Minibinder variants against heme-binding protein 2 from Pteriomorphia

Target sequence: MYQQLVILSLFAFAYSASVGGGSAPAFCHGLDCPEYTVARTFSKGYELRNYKPSKWVATNLTAMEFTDDNRREMFYKLFYYISGNNSAHMKINMTAPVLREVFHGPGPTCESTFITHFMIPFGLQNDVKAPTDPSVYIRDMPAMSVYVRSFPGHPSAQDSMNELQKLADQINDPSQYEDMFYFFAGYDGPYVLSSKRHNEVWLVAKN

Starting binder, 70 residues: MRKLNVNLDELDDENKEELLEMIRGATDFMSDFAAYLEKKGAPPEIIAEIMEDVMNPFIQHVEDWAEEVK

This is the structural model for those sequences.
Amino acid sequence: MYQQLVILSLFAFAYSASVGGGSAPAFCHGLDCPEYTVARTFSKGYELRNYKPSKWVATNLTAMEFTDDNRREMFYKLFYYISGNNSAHMKINMTAPVLREVFHGPGPTCESTFITHFMIPFGLQNDVKAPTDPSVYIRDMPAMSVYVRSFPGHPSAQDSMNELQKLADQINDPSQYEDMFYFFAGYDGPYVLSSKRHNEVWLVAKN
Amino acid sequence: MRKLNVNLDELDDENKEELLEMIRGATDFMSDFAAYLEKKGAPPEIIAEIMEDVMNPFIQHVEDWAEEVK
């Protein structure tokens, strides 16, 4: 019986939101998404966005490698938080995207830090419910300018890295962006058809 | 507990396959998440409440999708 909610709960609106929203991007599926304006669109198929600041619930892991088990556990920590594992014992609406950040170590044999984020819904941005799990915390994301490349499918970790490399090659100027960290954004549940899925890779622009 | 009410005879083959994939994925997620919650020490009644809160919106979404695509 409860087996039927995985798709909807991870991606709470996958099909109900597919009819699109007004001013919000269609790939947000009517969920709260981080607000931005498009500063520039490039003919090669990427864009520069100006994101407003916002609060996110996050969890991190520092390790030599990022396993699928770690990826799932980090997601479950945040999903449990929005399911009531917070100071208010309150169910909190899912938002989009699930944002995954990687901070590189300085060399190929160094550990990296992996961070998974859910945005706090607009209605709670000024009334954030404190996490009770000590490995879960609230992160203030500043206003930032971000180069974004989108792509469909169910990407592997390597597929996502290949798309990030394509974005870097399209920009063709490593001085324009931060190169010690980057983001992957997933907007859809595991059960949205590959051709209909929206994924992004992000490079944060240098001021 | 809400039950899924979808008439399979009203769906074409592509949409039947999409429905089955949604159900399989829902089954896998709920099983894995319930195991995670148990490992974290959530009481069984809290796990059941969370699974019900998760399942009911999924059922509604699937039924709305099925009506839209038939």

The site on heme-binding protein 2 comprised a helix bearing Tyr76, Phe79, Tyr80 and Ser83, and a loop bearing Tyr191 and Leu193. Two binder helices lay against it. All structures and binding effects here were computed, and none was measured. Each design was built on, and compared with, the best one so far, called the working design.

A26G removed a first-helix methyl group that grazed target Tyr191. Predicted binding was much weaker. No reliable pose emerged, and so slight a contact did not explain the loss.

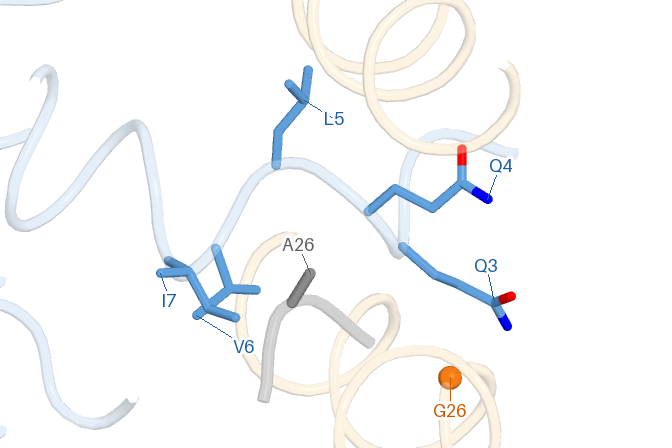
A26G overlaid on the earlier pose near target Leu5 and Val6, with the old side chain gray, the new orange and target residues blue. Here and below, any dashes link polar atoms that lie close in one sampled model; the text goes by what most predictions agree on, which may be fewer bonds.

K40Y+N56I replaced Lys40, which formed a salt bridge with target Asp133, and Asn56, which had no steady target partner. The pair was predicted to be very damaging, and the binder could not be placed with confidence. Losing the charge pairing may have contributed.

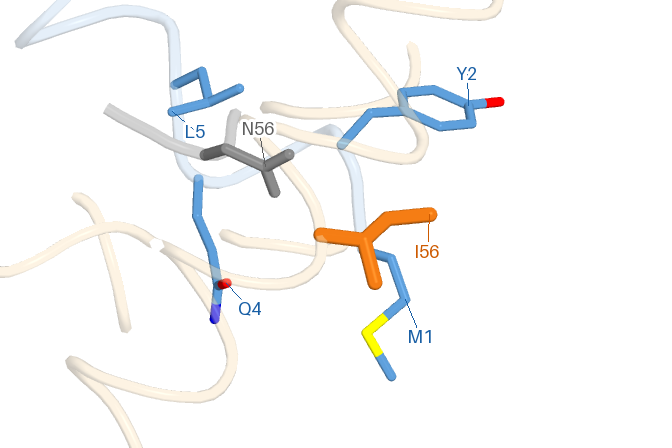
N56I on the earlier pose, near target Met1, Tyr2, Gln4 and Leu5.

D53E lengthened a second-helix acid that just reached target Lys91. It was predicted to be tolerated, with binding about unchanged, and was not kept. The pose shifted and binder His61 met target Tyr191, while Glu53 preserved both the charge and the marginal contact.

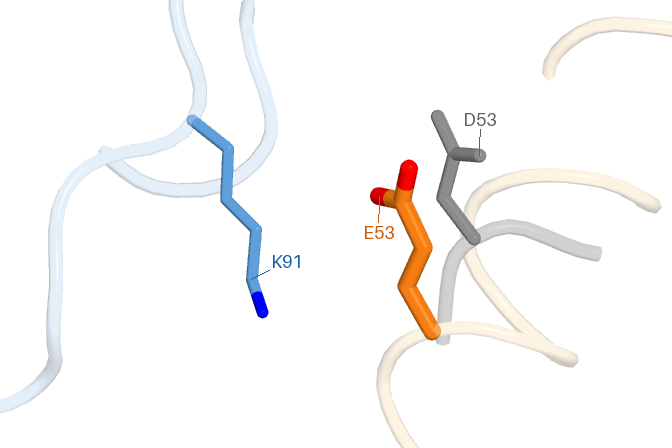
D53E beside target Lys91.

H61V put a branched aliphatic residue in place of a second-helix histidine that brushed target Leu8. This was predicted to impair binding severely. No dependable pose remained to show why, though valine is generally a poor helix former.

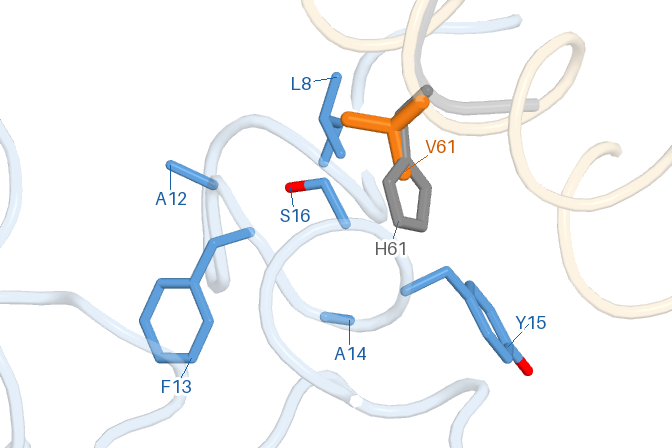
H61V on the earlier pose, near target Leu8, Ala12 and Phe13.

F29L removed a first-helix ring that rested against target Val6, Tyr76 and Phe79. Predicted binding was far weaker, and the pose was uncertain. Leucine probably could not cover this aromatic patch as a broad, flat ring did.

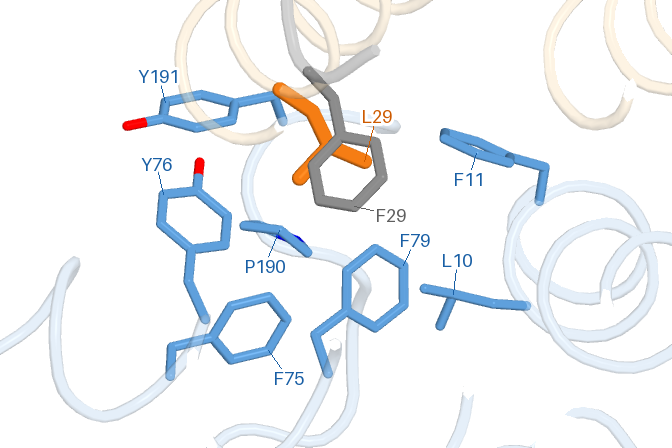
F29L with target Phe75, Tyr76, Phe79 and Pro190.

A26L+D32S enlarged Ala26, at the edge of target Tyr191, and shortened Asp32, which lay against target Tyr76. The combination was predicted to be highly damaging and gave no trustworthy pose. Either crowding by leucine or loss of the aspartate contact could have been responsible.

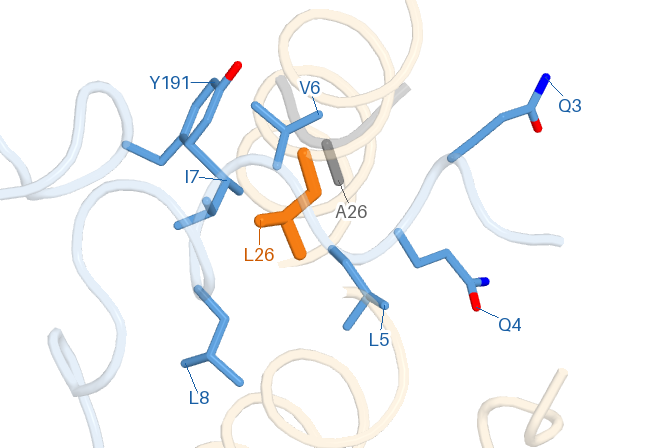
A26L on the earlier pose, near target Val6, Leu8 and Tyr191.

A26S added a hydroxyl to the same alanine beside target Tyr191. Modelled binding weakened sharply, leaving no clear placement. Smaller, larger and polar replacements had all fared poorly, which suggested that the starting interface was easily unsettled.

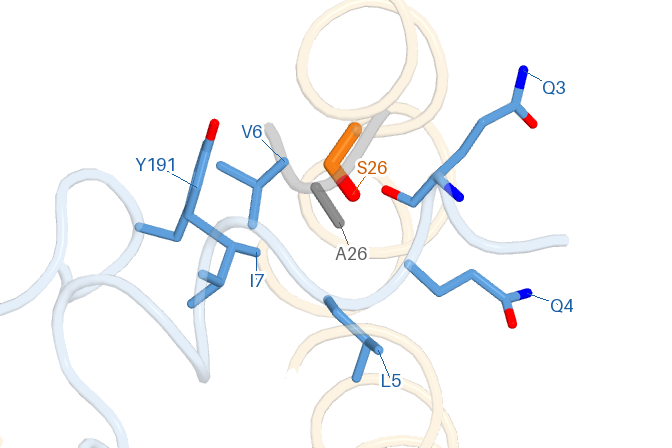
A26S on the earlier pose, near target Val6, Ile7 and Tyr191.

I46R placed a long, charged side chain on the second helix, where isoleucine had made no lasting target contact. It was predicted to improve binding greatly, and this became the working design. Arg46 formed a hydrogen bond to the backbone of target Ser83. In the shifted pose, binder Glu21 and Met22 settled against target Leu193, and Glu21 hydrogen-bonded to the backbone of target Ser194, while binder Lys40 lost its salt bridge. Arginine's reach and hydrogen-bond donors probably provided an anchor that isoleucine could not.

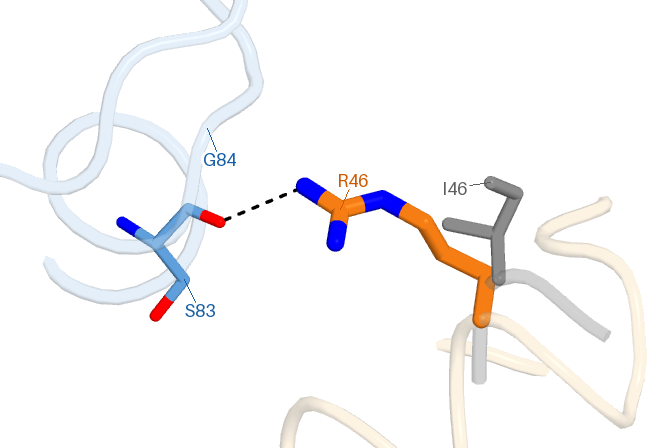
I46R with target Ser83 and Gly84.

D12T+A26G changed Asp12, a loop residue without a steady target partner, and Ala26, which now pressed on target Tyr191. Predicted binding was stronger, and both mutations joined I46R in the working design. The pose moved, with Thr12 making no stable contact and Gly26 only skimming the tyrosine. Since A26G alone had been unfavorable in the starting binder, its effect apparently depended on Arg46, Thr12 or both. The contacts did not account for the gain.

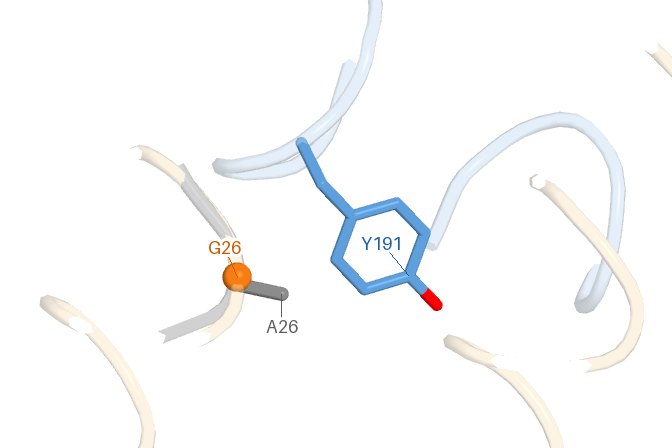
A26G beside target Tyr191.

L37F+K40R altered two first-helix neighbors of target Tyr80, with Leu37 firmly against it and Lys40 barely in reach. Together they were predicted to impair binding badly. Phe37 kept its contact, and Arg40 had no steady one. The shifted binder gained a hydrogen bond from Glu21 to target Ser194 and a salt bridge from Asp32 to target Arg72. However, binder Phe29 left target Phe79, and binder Phe33 and Tyr36 left target Tyr80. The polar gains seemingly could not repay the lost aromatic packing.

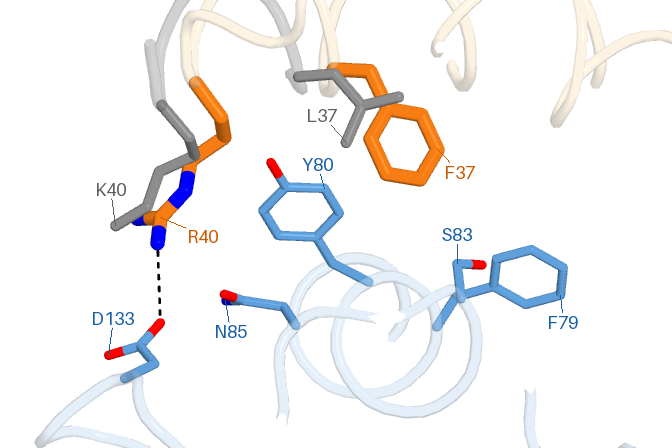
L37F+K40R with target Phe79, Tyr80, Ser83 and Asp133.

Y36L+D53L replaced Tyr36, which spanned target Glu73, Tyr76, Lys77 and Tyr80, and Asp53, by now salt-bridged to target Lys91. The result was much weaker predicted binding. Leu36 touched target Arg72 and Glu73, and Leu53 disengaged. As the pose moved, binder Phe29 lost target Phe75 and Phe79, and binder Asp32 lost target Tyr76. New polar contacts, including a salt bridge from binder Lys40 to target Glu73, apparently did not compensate.

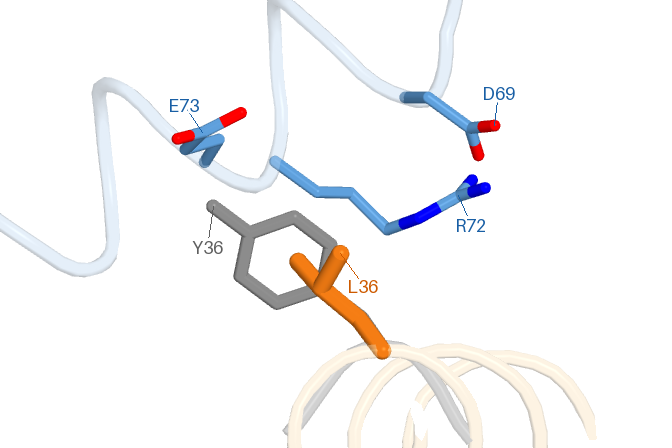
Y36L, with the old binder laid onto the new pose, near target Asp69, Arg72 and Glu73.

H61I+E68R exchanged His61, which now leaned on target Tyr191, and reversed the charge of Glu68, which grazed target Lys196. This was predicted to be severely damaging, and no convincing pose was found. Lost ring contact and repulsion from the lysine were both plausible causes.

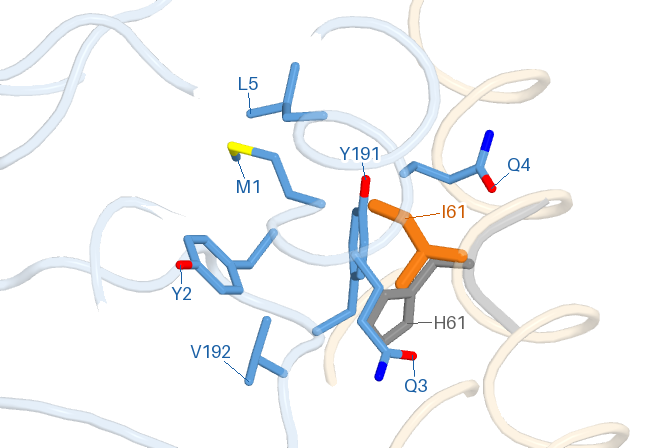
H61I on the earlier pose, near target Tyr191 and Val192.

M22V+D64P changed Met22, which lay on target Leu193, and Asp64, a second-helix residue with no regular target contact. Predicted binding fell steeply. Val22 touched target Tyr191 and Leu193, but the pose shifted and binder Glu21 lost its hydrogen bond to the target Ser194 backbone. Proline, lacking a backbone amide hydrogen, may have distorted its helix, although it was not tested alone.

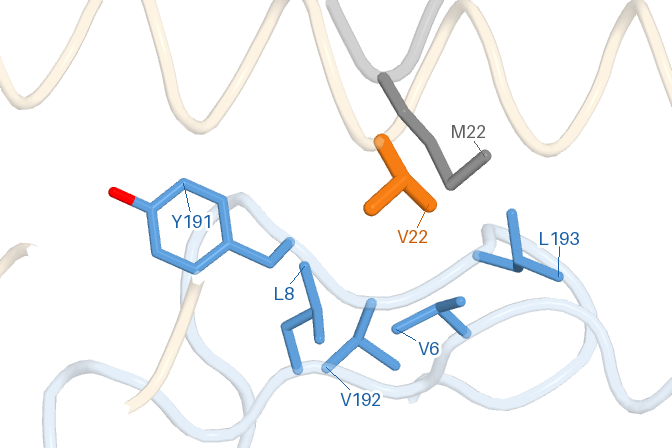
M22V with target Tyr191, Val192 and Leu193.

F33H+W65K replaced Phe33, nestled among target Tyr76, Phe79 and Tyr80, and Trp65, which lightly touched target Leu193. The design was predicted to bind far more weakly and had no reliable pose. Both replacements were more polar and probably suited these hydrophobic surfaces less well.

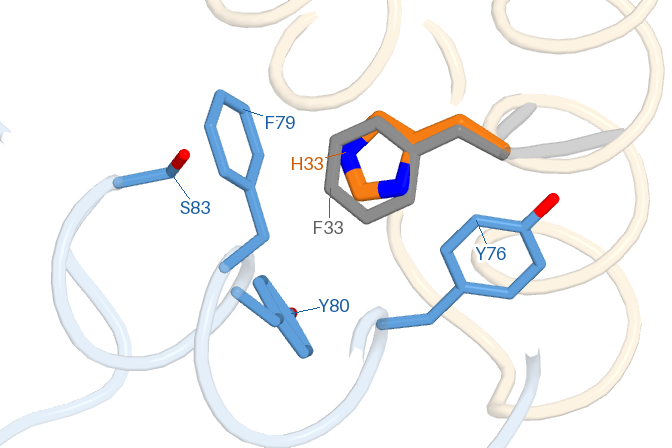
F33H on the earlier pose, near target Tyr76, Phe79 and Tyr80.

M22L+P57H altered Met22, against target Leu193, and Pro57, at the fringe of target Tyr191. The pair was predicted to impair binding greatly. Leu22 retained its partner and His57 reached target Leu10, but the binder moved and its Glu21 again lost the target Ser194 backbone. Either mutation could have disturbed the fit against this loop.

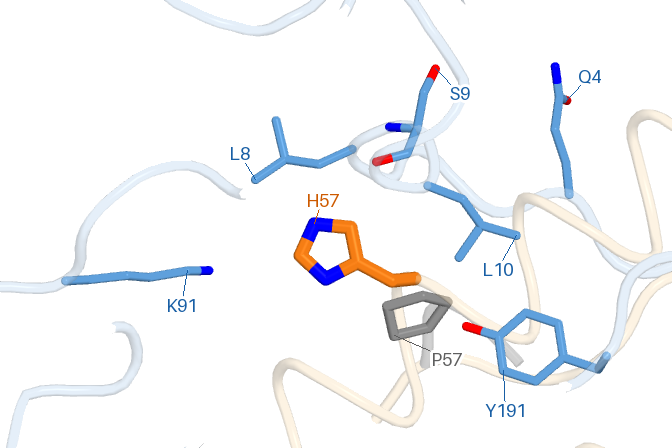
P57H with target Leu10, Lys91 and Tyr191.

R46L+H61W removed the arginine bonded to the target Ser83 backbone and enlarged the histidine on target Tyr191. Predicted binding was much weaker, with the binder's position unresolved. A leucine side chain cannot donate that hydrogen bond, and tryptophan may also have been too bulky.

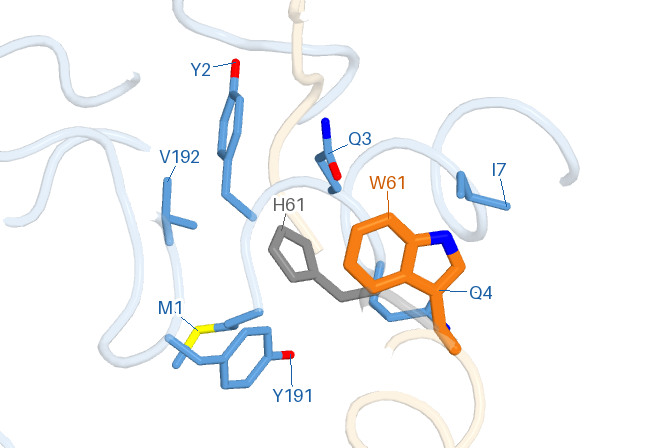
H61W on the earlier pose, near target Tyr191 and Val192.

A35K+I59Y changed one residue in each helix, neither in steady contact with the target. The pair was predicted to be advantageous and entered the working design. Neither new side chain engaged the target, but binder Met22 gained contact with target Tyr191. The benefit may have been indirect, through how the helices sat together, and could not be assigned to either mutation.

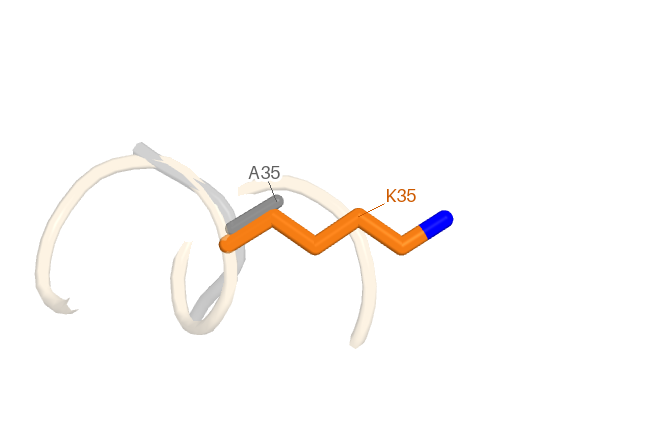
A35K, with no target residue close enough to be drawn.

P57W put a large ring in place of the second-helix proline that skimmed target Tyr191. It was predicted to be very damaging and was not kept. Trp57 still only grazed that tyrosine, while binder Met22 lost contact with it and binder Glu21 lost its bond to the target Ser194 backbone. The added bulk apparently loosened the hold on the loop.

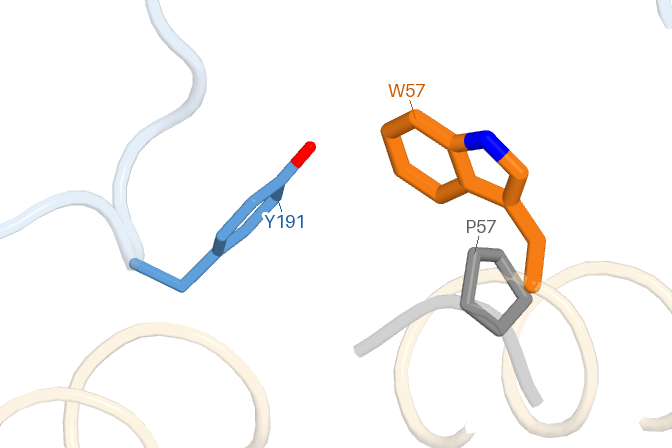
P57W beside target Tyr191.

The best design overall carried D12T+A26G+A35K+I46R+I59Y. Its predicted binding was far stronger than that of the starting binder, and its interface was modelled with confidence.

Final sequence: MRKLNVNLDELTDENKEELLEMIRGGTDFMSDFAKYLEKKGAPPERIAEIMEDVMNPFYQHVEDWAEEVK

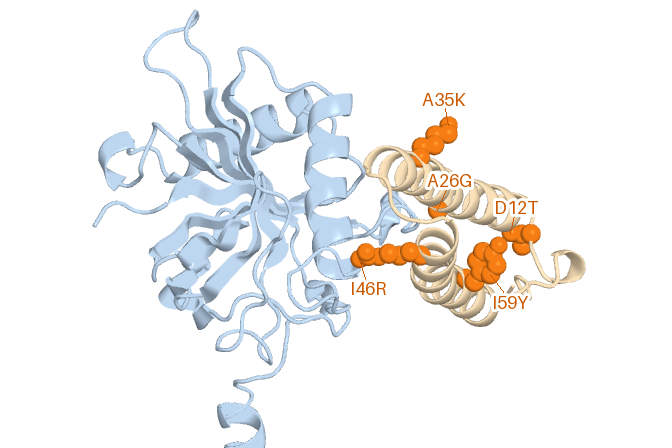
The final complex, with the target pale blue, the binder pale orange and side chains that differ from the start as orange spheres.

Against the target helix, the predictions favored an aromatic and hydrophobic face: binder Phe29, Phe33 and Tyr36, supported by Asp32, Leu37, Ile50 and Val54, covering target Tyr76, Phe79, Tyr80 and Ser83. At the loop, they favored binder Glu18, Glu21 and Met22 on target Leu193, binder Met22, Phe58 and His61 around target Tyr191, and a hydrogen bond from binder Glu21 to the target Ser194 backbone. They also favored an acid at binder position 53, facing target Lys91, a small residue at 26, and arginine at 46, although its hydrogen bond was not among the final design's steady contacts. Designs that removed the binder's central rings, replaced His61, added bulk at 57 or put proline at 64 were all predicted to bind much more weakly, though many of those mutations were tested only in pairs.